# Design review of a nanobody against ribonuclease HII

The target is ribonuclease HII from Actinomycetota, an enzyme that cleaves the RNA strand of RNA-DNA hybrids. The site considered here lies toward its C-terminus, where helices and loops present a mix of charged and nonpolar residues.

Target sequence: MASSRKGKPRATDGSGALFTHDLGLDCDLVAGADEAGRGCLAGPIVAAAVLLDRACLESEGNGRLSGIGDSKKLTAKARERLYPEVLTCAVRVVVVMRSARYIDAHGLHVSNIECLAKAIEGLGAGPEAVTLVDGFALKDCQVPHRKLVKGDNTSAAVAAASVIAKVTRDRCMARAGIQYEGYGFEGHKGYASPGHRDAIRLLGPSPIHRLSFDSDAYAA

Starting nanobody (VHH) sequence: QVQLQESGGGLVQAGGSLRLSCAASERLDSSYVVGWFRQAPGREREFLAQIRLSDGNTYYAESVKDRTTISRDNAKNTVYLEMNNLNADDTGIYFCAALNRRISRGGGPLIYWGQGTQVTVSS

Folding the sequences together gives this model.
């Protein structure tokens, strides 16, 4: 490791590249959007959108938002620490959800696209903002935006949205575990696992299971 | 901790019947659902039948419902599986499972499993 620096601290915590990316967009406002829960057998899909200003992008990667990144790679403790810091640092945060019943009636992809579109629309950012959406181009959305593949590993704004969406959804599933005992929602968050499928077979599906999904656990 | 002990497996002639027992080490209260599964070699575990201890309501997998009965004897703290008209596809290890609807572990539901009992159907 080259050590030549004259009292200048290094910004090398792994999240710095995300903030550098967004600063390189050369705009005052960067919005990011991401969803959680697309692949679950149960529970809602949750989209979040986060609007960051240049002051946040310049300062908080080494401060309040240090260590932010792909929410699925963060520990639960790290996500819980970062969640309130995103709320403190962001200009605005929007969360949009769709229930399992809505997904069954309208389709997963439609529900996902609508949640993301409504989330970025709710930010109310003007034309000078750059809006980045993780993994999806929102074909009929009136808000100008850019698709980013693996955006939560590329953009600080998308990473922040991923944390908000994931923490929000995880909290919903913890509550669902209390209401619908025995499925283990507090642990697996509605995702498929051998234990989750066995519980469905023993208890039947709950009101929040996505019955339109093709799962052998639903076969009688 | 609940321990489940299956018995009644073994070699059965095709067209015959079986009756398996699942004895619990302690009384299972109304919060439990008890079920039977089986696993053939190289295949995933397959649900067969369940009984809800709160009301005695039963449910059966479609593939076996016409020849299968699950029942309980509360005095013996035992759940039974009866299956008729056996064929070679019924060969496998049969497991009893009990789920307490009010208890869960991090990462998934808390299901107590028996060790399993082998059923082999000869043709």
């Amino acid at each position: 490791m080259a050590s030549s620096r004259k009292g200048k601290p290094r910004a090398t915590d792994g999240s710095g590249a995300l903030f550098t990316h967004d600063l390189g967009l050369d705009c005052d406002l960067v919005a990011g959007a991401d969803e959680a829960g697309r692949g679950c057998l149960a529970g809602p899909i949750v989209a979040a959108a986060v609007l960051l200003d240049r002051a946040c992008l310049e300062s908080e990667g080494n401060g309040r938002l240090s260590g932010i990144g792909d929410s699925k790679k963060l520990t639960a403790k790290a996500r819980e620490r970062l969640y309130p810091e995103v709320l403190t640092c962001a200009v605005r945060v929007v969360v949009v959800m769709r229930s399992a019943r809505y997904i069954d009636a309208h389709g997963l992809h439609v529900s996902n696209i609508e949640c993301l579109a409504k989330a970025i629309e709710g930010l109310g950012a003007g034309p000078e903002a750059v809006t980045l959406v993780d993994g999806f181009a929102l074909k009929d959305c009136q808000v100008p935006h850019r698709k980013l593949v693996k955006g939560d590993n590329t953009s600080a704004a998308v990473a922040a949205a991923s944390v908000i969406a994931k923490v929000t959804r995880d909290r919903c599933m913890a509550r669902a575990g209390i209401q619908y005992e025995g499925y283990g929602f507090e642990g697996h968050k509605g995702y498929a696992s051998p234990g989750h499928r066995d519980a469905i077979r023993l208890l039947g599906p709950s009101p929040i299971h996505r019955l339109s999904f093709d799962s052998d656990a639903y076969a009688a | 901790q609940v321990q489940l002990q299956e018995s009644g497996g073994g070699l059965v002639q095709a067209g015959g019947s079986l009756r398996l027992s699942c004895a619990a080490s302690e009384r299972l209260d109304s919060s439990y659902v008890v079920g039977w599964f089986r696993q053939a070699p190289g295949r995933e575990r397959e649900f067969l039948a369940q009984i809800r201890l709160s009301d005695g309501n039963t449910y059966y997998a479609e593939s076996v419902k016409d020849r299968t009965t699950i029942s309980r004897d509360n005095a013996k703290n035992t759940v039974y599986l009866e299956m008729n008209n056996l064929n070679a596809d019924d060969t496998g290890i049969y497991f009893c499972a009990a789920l307490n609807r009010r208890i869960s572990r991090g990462g998934g539901p808390l299901i107590y499993w028996g060790q399993g009992t082998q059923v082999t159907v000869s043709s």

Numbering runs sequentially along each chain, not by an antibody scheme. Every structure and binding effect here is a computer prediction, not a measurement. Each mutant is built on and compared with the baseline, the best design so far. The first baseline is the starting nanobody, which cannot be placed reliably on the target.

1. Q50V, in CDR2, is computed to be highly favorable. The nanobody now adopts a defined binding mode, with its V50 against target L202. A small nonpolar side chain probably suits that leucine better than glutamine, whose longer side chain ends in an amide that needs hydrogen-bond partners. V50 joins the baseline.

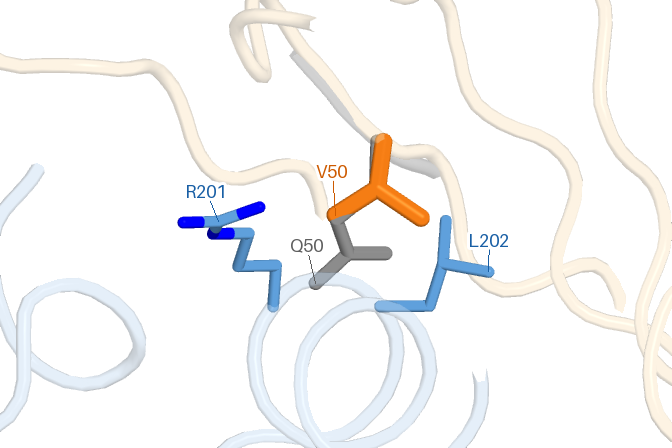
Q50V is shown with target R201 and L202, with the old side chain in gray, the new one in orange and target residues in blue. These views use one predicted model apiece and draw its polar contacts as dashes; a bond that most other predictions lack is treated as absent in the text.

2. With R101Y/G106A/L110R, all in CDR3, predicted binding is much weaker. In the baseline, binder R101 rests on target L203, binder L110 lies along target G182, Y183 and G184, and binder G106 has no stable contact. The mutant yields no reliable complex. Putting a charge in place of L110 may disrupt its packing, but the three swaps cannot be separated, and none is kept.

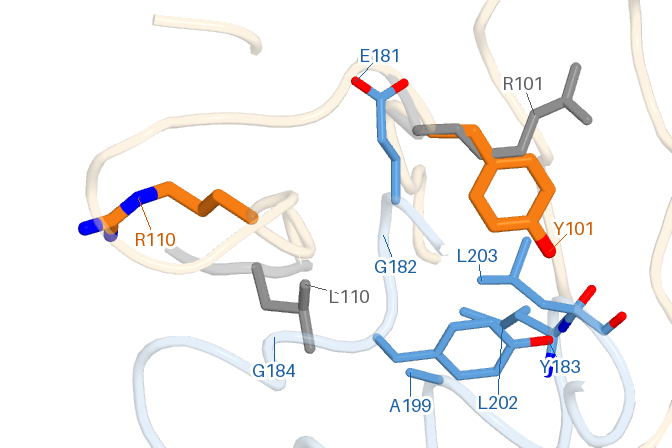
R101Y and L110R are overlaid on the earlier design's pose, near target E181 to G184, A199, L202 and L203.

3. V33W, in CDR1, makes the modelled interface deteriorate sharply. The valine touches target L202 and L203, whereas with tryptophan the nanobody has no dependable placement. Both residues are hydrophobic, so the likely problem is fitting a bulky indole against the two leucines. V33 stays.

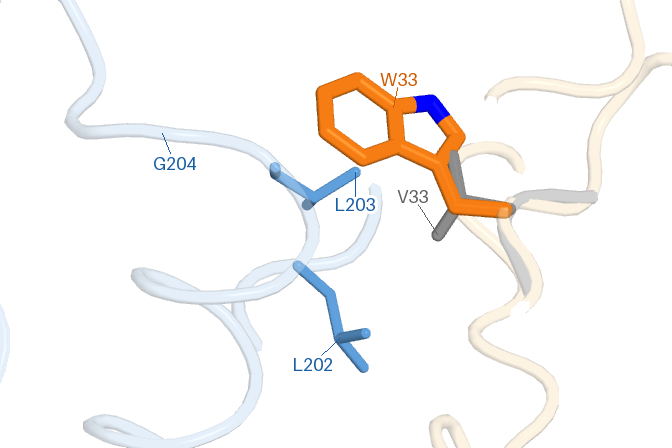
V33W is overlaid on the earlier design's pose, beside target L202, L203 and G204.

4. With G106P, in CDR3, the modelled interface improves. The glycine has no lasting contact and the proline only grazes target G187, so most of the change lies elsewhere. Binder R101 gains a backbone-to-backbone hydrogen bond with target G182, and binder P109 settles against target Y183 and G195. Meanwhile, binder F37 loses contact with target D198, and binder L99 and L110 with target G182. Proline restricts the backbone and may hold CDR3 in a shape that suits the site. P106 is carried forward.

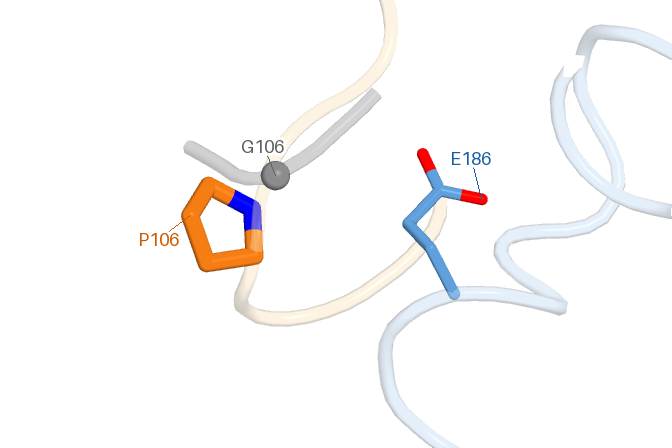
G106P is shown with target E186.

5. V50Q/L99Y/S104G, spanning CDR2 and CDR3, is computed to be highly unfavorable. Beforehand, binder V50 meets target L202, binder L99 sits against target A199, L202 and L203, and binder S104 hydrogen-bonds to target E186. Afterward, no binding mode can be assigned with confidence. Given mutant 1, the return to glutamine could be enough, though the larger tyrosine and the lost serine hydroxyl may also contribute. The baseline is unchanged.

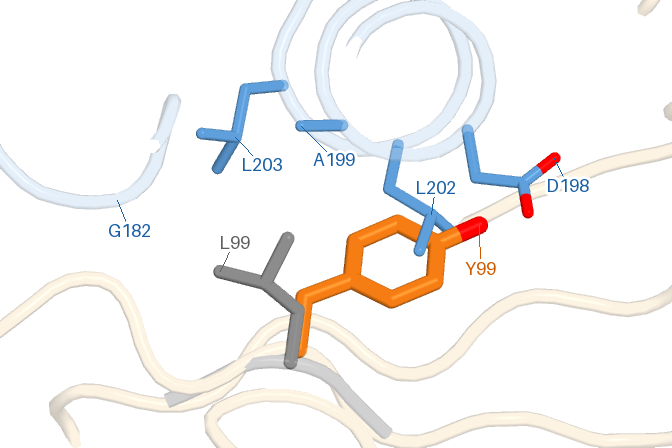
L99Y is overlaid on the earlier design's pose, among target G182, D198, A199, L202 and L203.

6. S104T, in CDR3, leaves predicted binding about the same. Serine and threonine both carry a hydroxyl, and both hydrogen-bond to target E186. Threonine also packs against that glutamate, with no evident benefit. The shared hydrogen bond may explain the tolerance, and the baseline keeps S104.

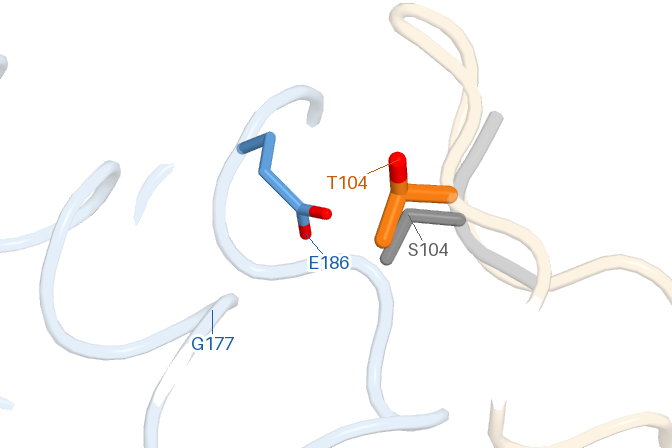
S104T is shown with target G177 and E186.

7. With P109H, in CDR3, the modelled interface deteriorates greatly. The proline nestles against target Y183, G195 and A199, while histidine holds no consistent contact. Binder L99 regains target G182, which does not compensate. The compact proline ring probably fits this surface, and shapes the loop, in a way the larger, more polar histidine cannot. The swap is dropped.

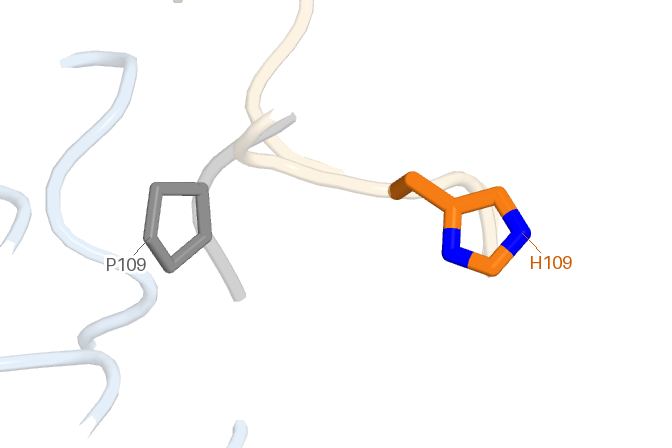
P109H is shown with the old binder overlaid on the new pose.

8. P109F, at the same CDR3 position, gives much weaker predicted binding. The proline's contacts with target Y183, G195 and A199 give way to a complex too uncertain to interpret. Together with the histidine result, this suggests that the position depends on proline's small size or backbone constraint, and that hydrophobicity alone is insufficient. P109 remains.

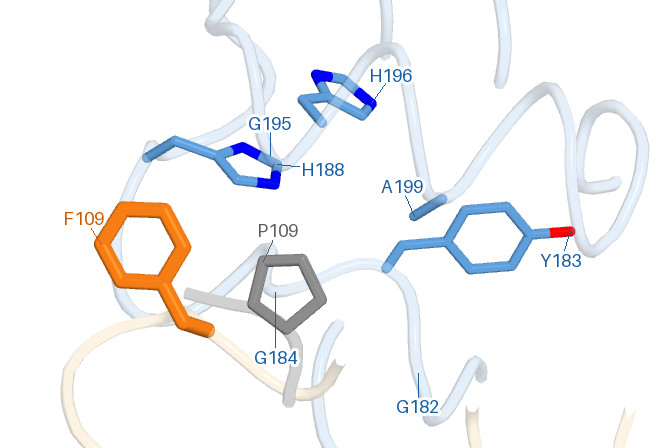
P109F is shown with target residues including Y183, H188, G195 and A199.

9. S30D/N100V/I103L, with one swap in CDR1 and two in CDR3, is computed to be favorable. Binder position 30 has no stable contact either way, and position 100 only brushes target G182 in both designs. Binder I103 has no lasting partner, but L103 reaches target G177, I178 and E186. Binder L99 also regains target G182 and binder S104 adds a backbone hydrogen bond to target E186, while binder R101 loses its backbone bond to target G182. Leucine's different branching may let it fit this patch, although no mutant tests I103L alone. All three swaps enter the baseline.

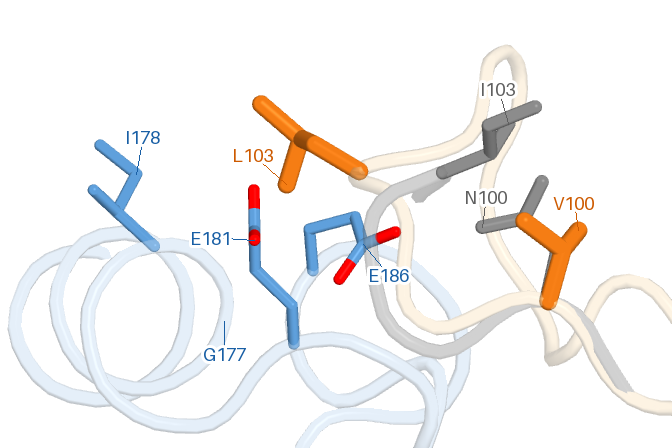
I103L and N100V are shown with target G177, I178, E181 and E186, with the old binder overlaid on the new pose.

10. With R102Y, in CDR3, predicted binding is weaker. The arginine only skims target E181 and G182, whereas the tyrosine packs against E181, and binder R101 recovers its backbone bond to G182. However, binder L99 loses target G182, and binder L103 loses target G177 and I178. The local gain seems to cost more valuable packing nearby, and removing a positive charge near a glutamate may also matter. R102 is retained.

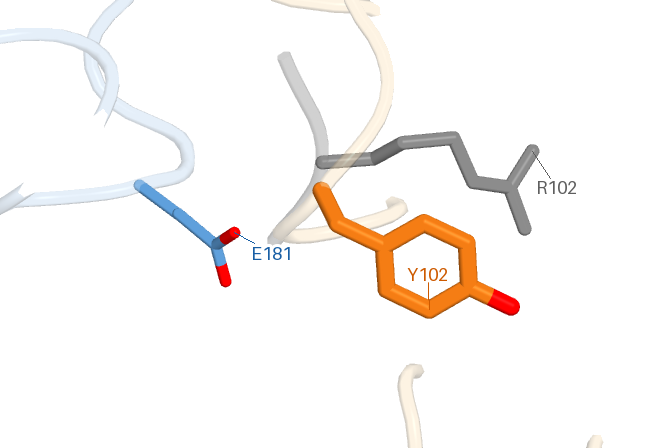
R102Y is shown with target E181.

11. L103S, in CDR3, is computed to be highly unfavorable. The leucine's packing against target G177, I178 and E186 is replaced by a glancing contact with target E181, and binder S104 loses its backbone hydrogen bond to target E186. Serine is probably too small and polar to cover this patch and support its neighbor. The baseline keeps L103.

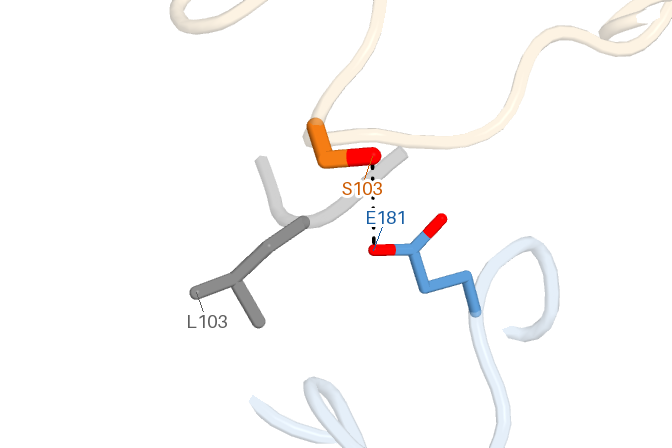
L103S is shown with target E181, with the old binder overlaid on the new pose.

12. With G35V, in CDR1, the modelled interface deteriorates severely. The glycine lies just within reach of target L202, and the valine mutant has no trustworthy placement. There may be no room for a branched side chain here, either against the target or among neighboring binder residues. G35 stays.

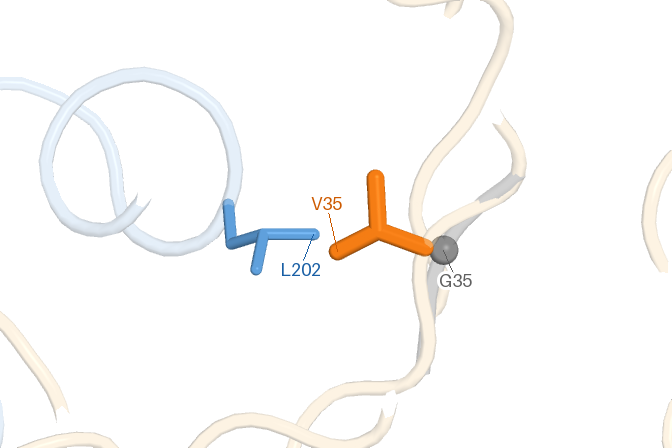
G35V is overlaid on the earlier design's pose, next to target L202.

13. V50P, in CDR2, is computed to be roughly neutral. Proline meets target L202 as valine does. Binder F37 gains contact with target D198, binder F47 reaches target L202, and binder Y59 hydrogen-bonds to the backbone of target R201. The contacts do not explain why these additions bring no net gain. The position appears to accept compact nonpolar residues, and V50 remains in the baseline.

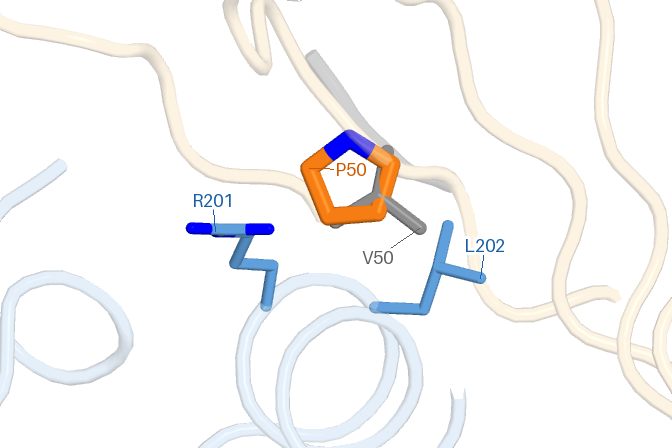
V50P is shown with target R201 and L202.

14. L99V/R102I/I111R, all in CDR3, makes predicted binding far weaker. In the baseline, binder L99 contacts target G182, A199, L202 and L203, binder R102 grazes target E181 and G182, and binder I111 lies against target D198 and L202. The mutant cannot be positioned with confidence. Although arginine could in principle pair with target D198, adding charge and shortening a side chain around target L202 may spoil the packing there. No single swap can be blamed, and none is kept.

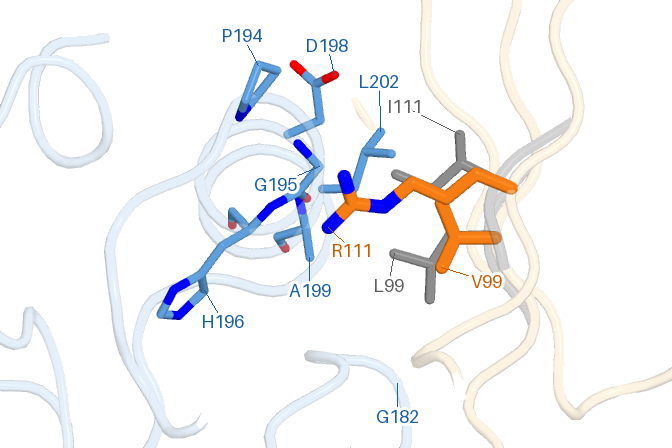
L99V and I111R are overlaid on the earlier design's pose, with target residues including G182, D198, A199 and L202.

The best design overall is mutant 9, which carries S30D/Q50V/N100V/I103L/G106P relative to the start. Its predicted binding is much stronger than that of the starting nanobody, and its interface is modelled with confidence.

Final sequence: QVQLQESGGGLVQAGGSLRLSCAASERLDDSYVVGWFRQAPGREREFLAVIRLSDGNTYYAESVKDRTTISRDNAKNTVYLEMNNLNADDTGIYFCAALVRRLSRPGGPLIYWGQGTQVTVSS

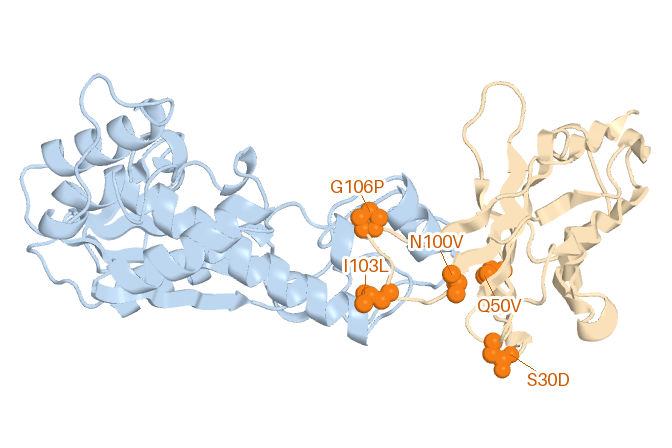
The whole final complex is shown with the target in pale blue, the binder in pale orange and side chains that differ from the start as orange spheres.

For this target, the predictions favor a close nonpolar fit around its L202 and L203. Binder V33, F37, V50, L99 and I111 surround the first leucine, while V33, L99 and R101 cover the second. The preferred binder residues are compact: valine at 33, glycine at 35, and valine or proline at 50. Nearby, binder R45 forms a salt bridge with target D198, binder W113 rests on the same aspartate, and binder F47 meets target R201. Binder E44 sits close to the like-charged target D216, a possible liability, but no swap tests these framework positions.

In CDR3, the predictions favor leucine at 103 against target G177, I178 and E186, and serine or threonine at 104 to hydrogen-bond with that glutamate. They also favor proline at 106, probably for loop shape, and at 109, against target Y183, G195 and A199. They disfavor added bulk at binder positions 33, 35 and 109, glutamine at 50, tyrosine at 102 and serine at 103. Replacing binder L99 or putting arginine at 110 or 111 also looks risky, though that evidence comes only from combined swaps.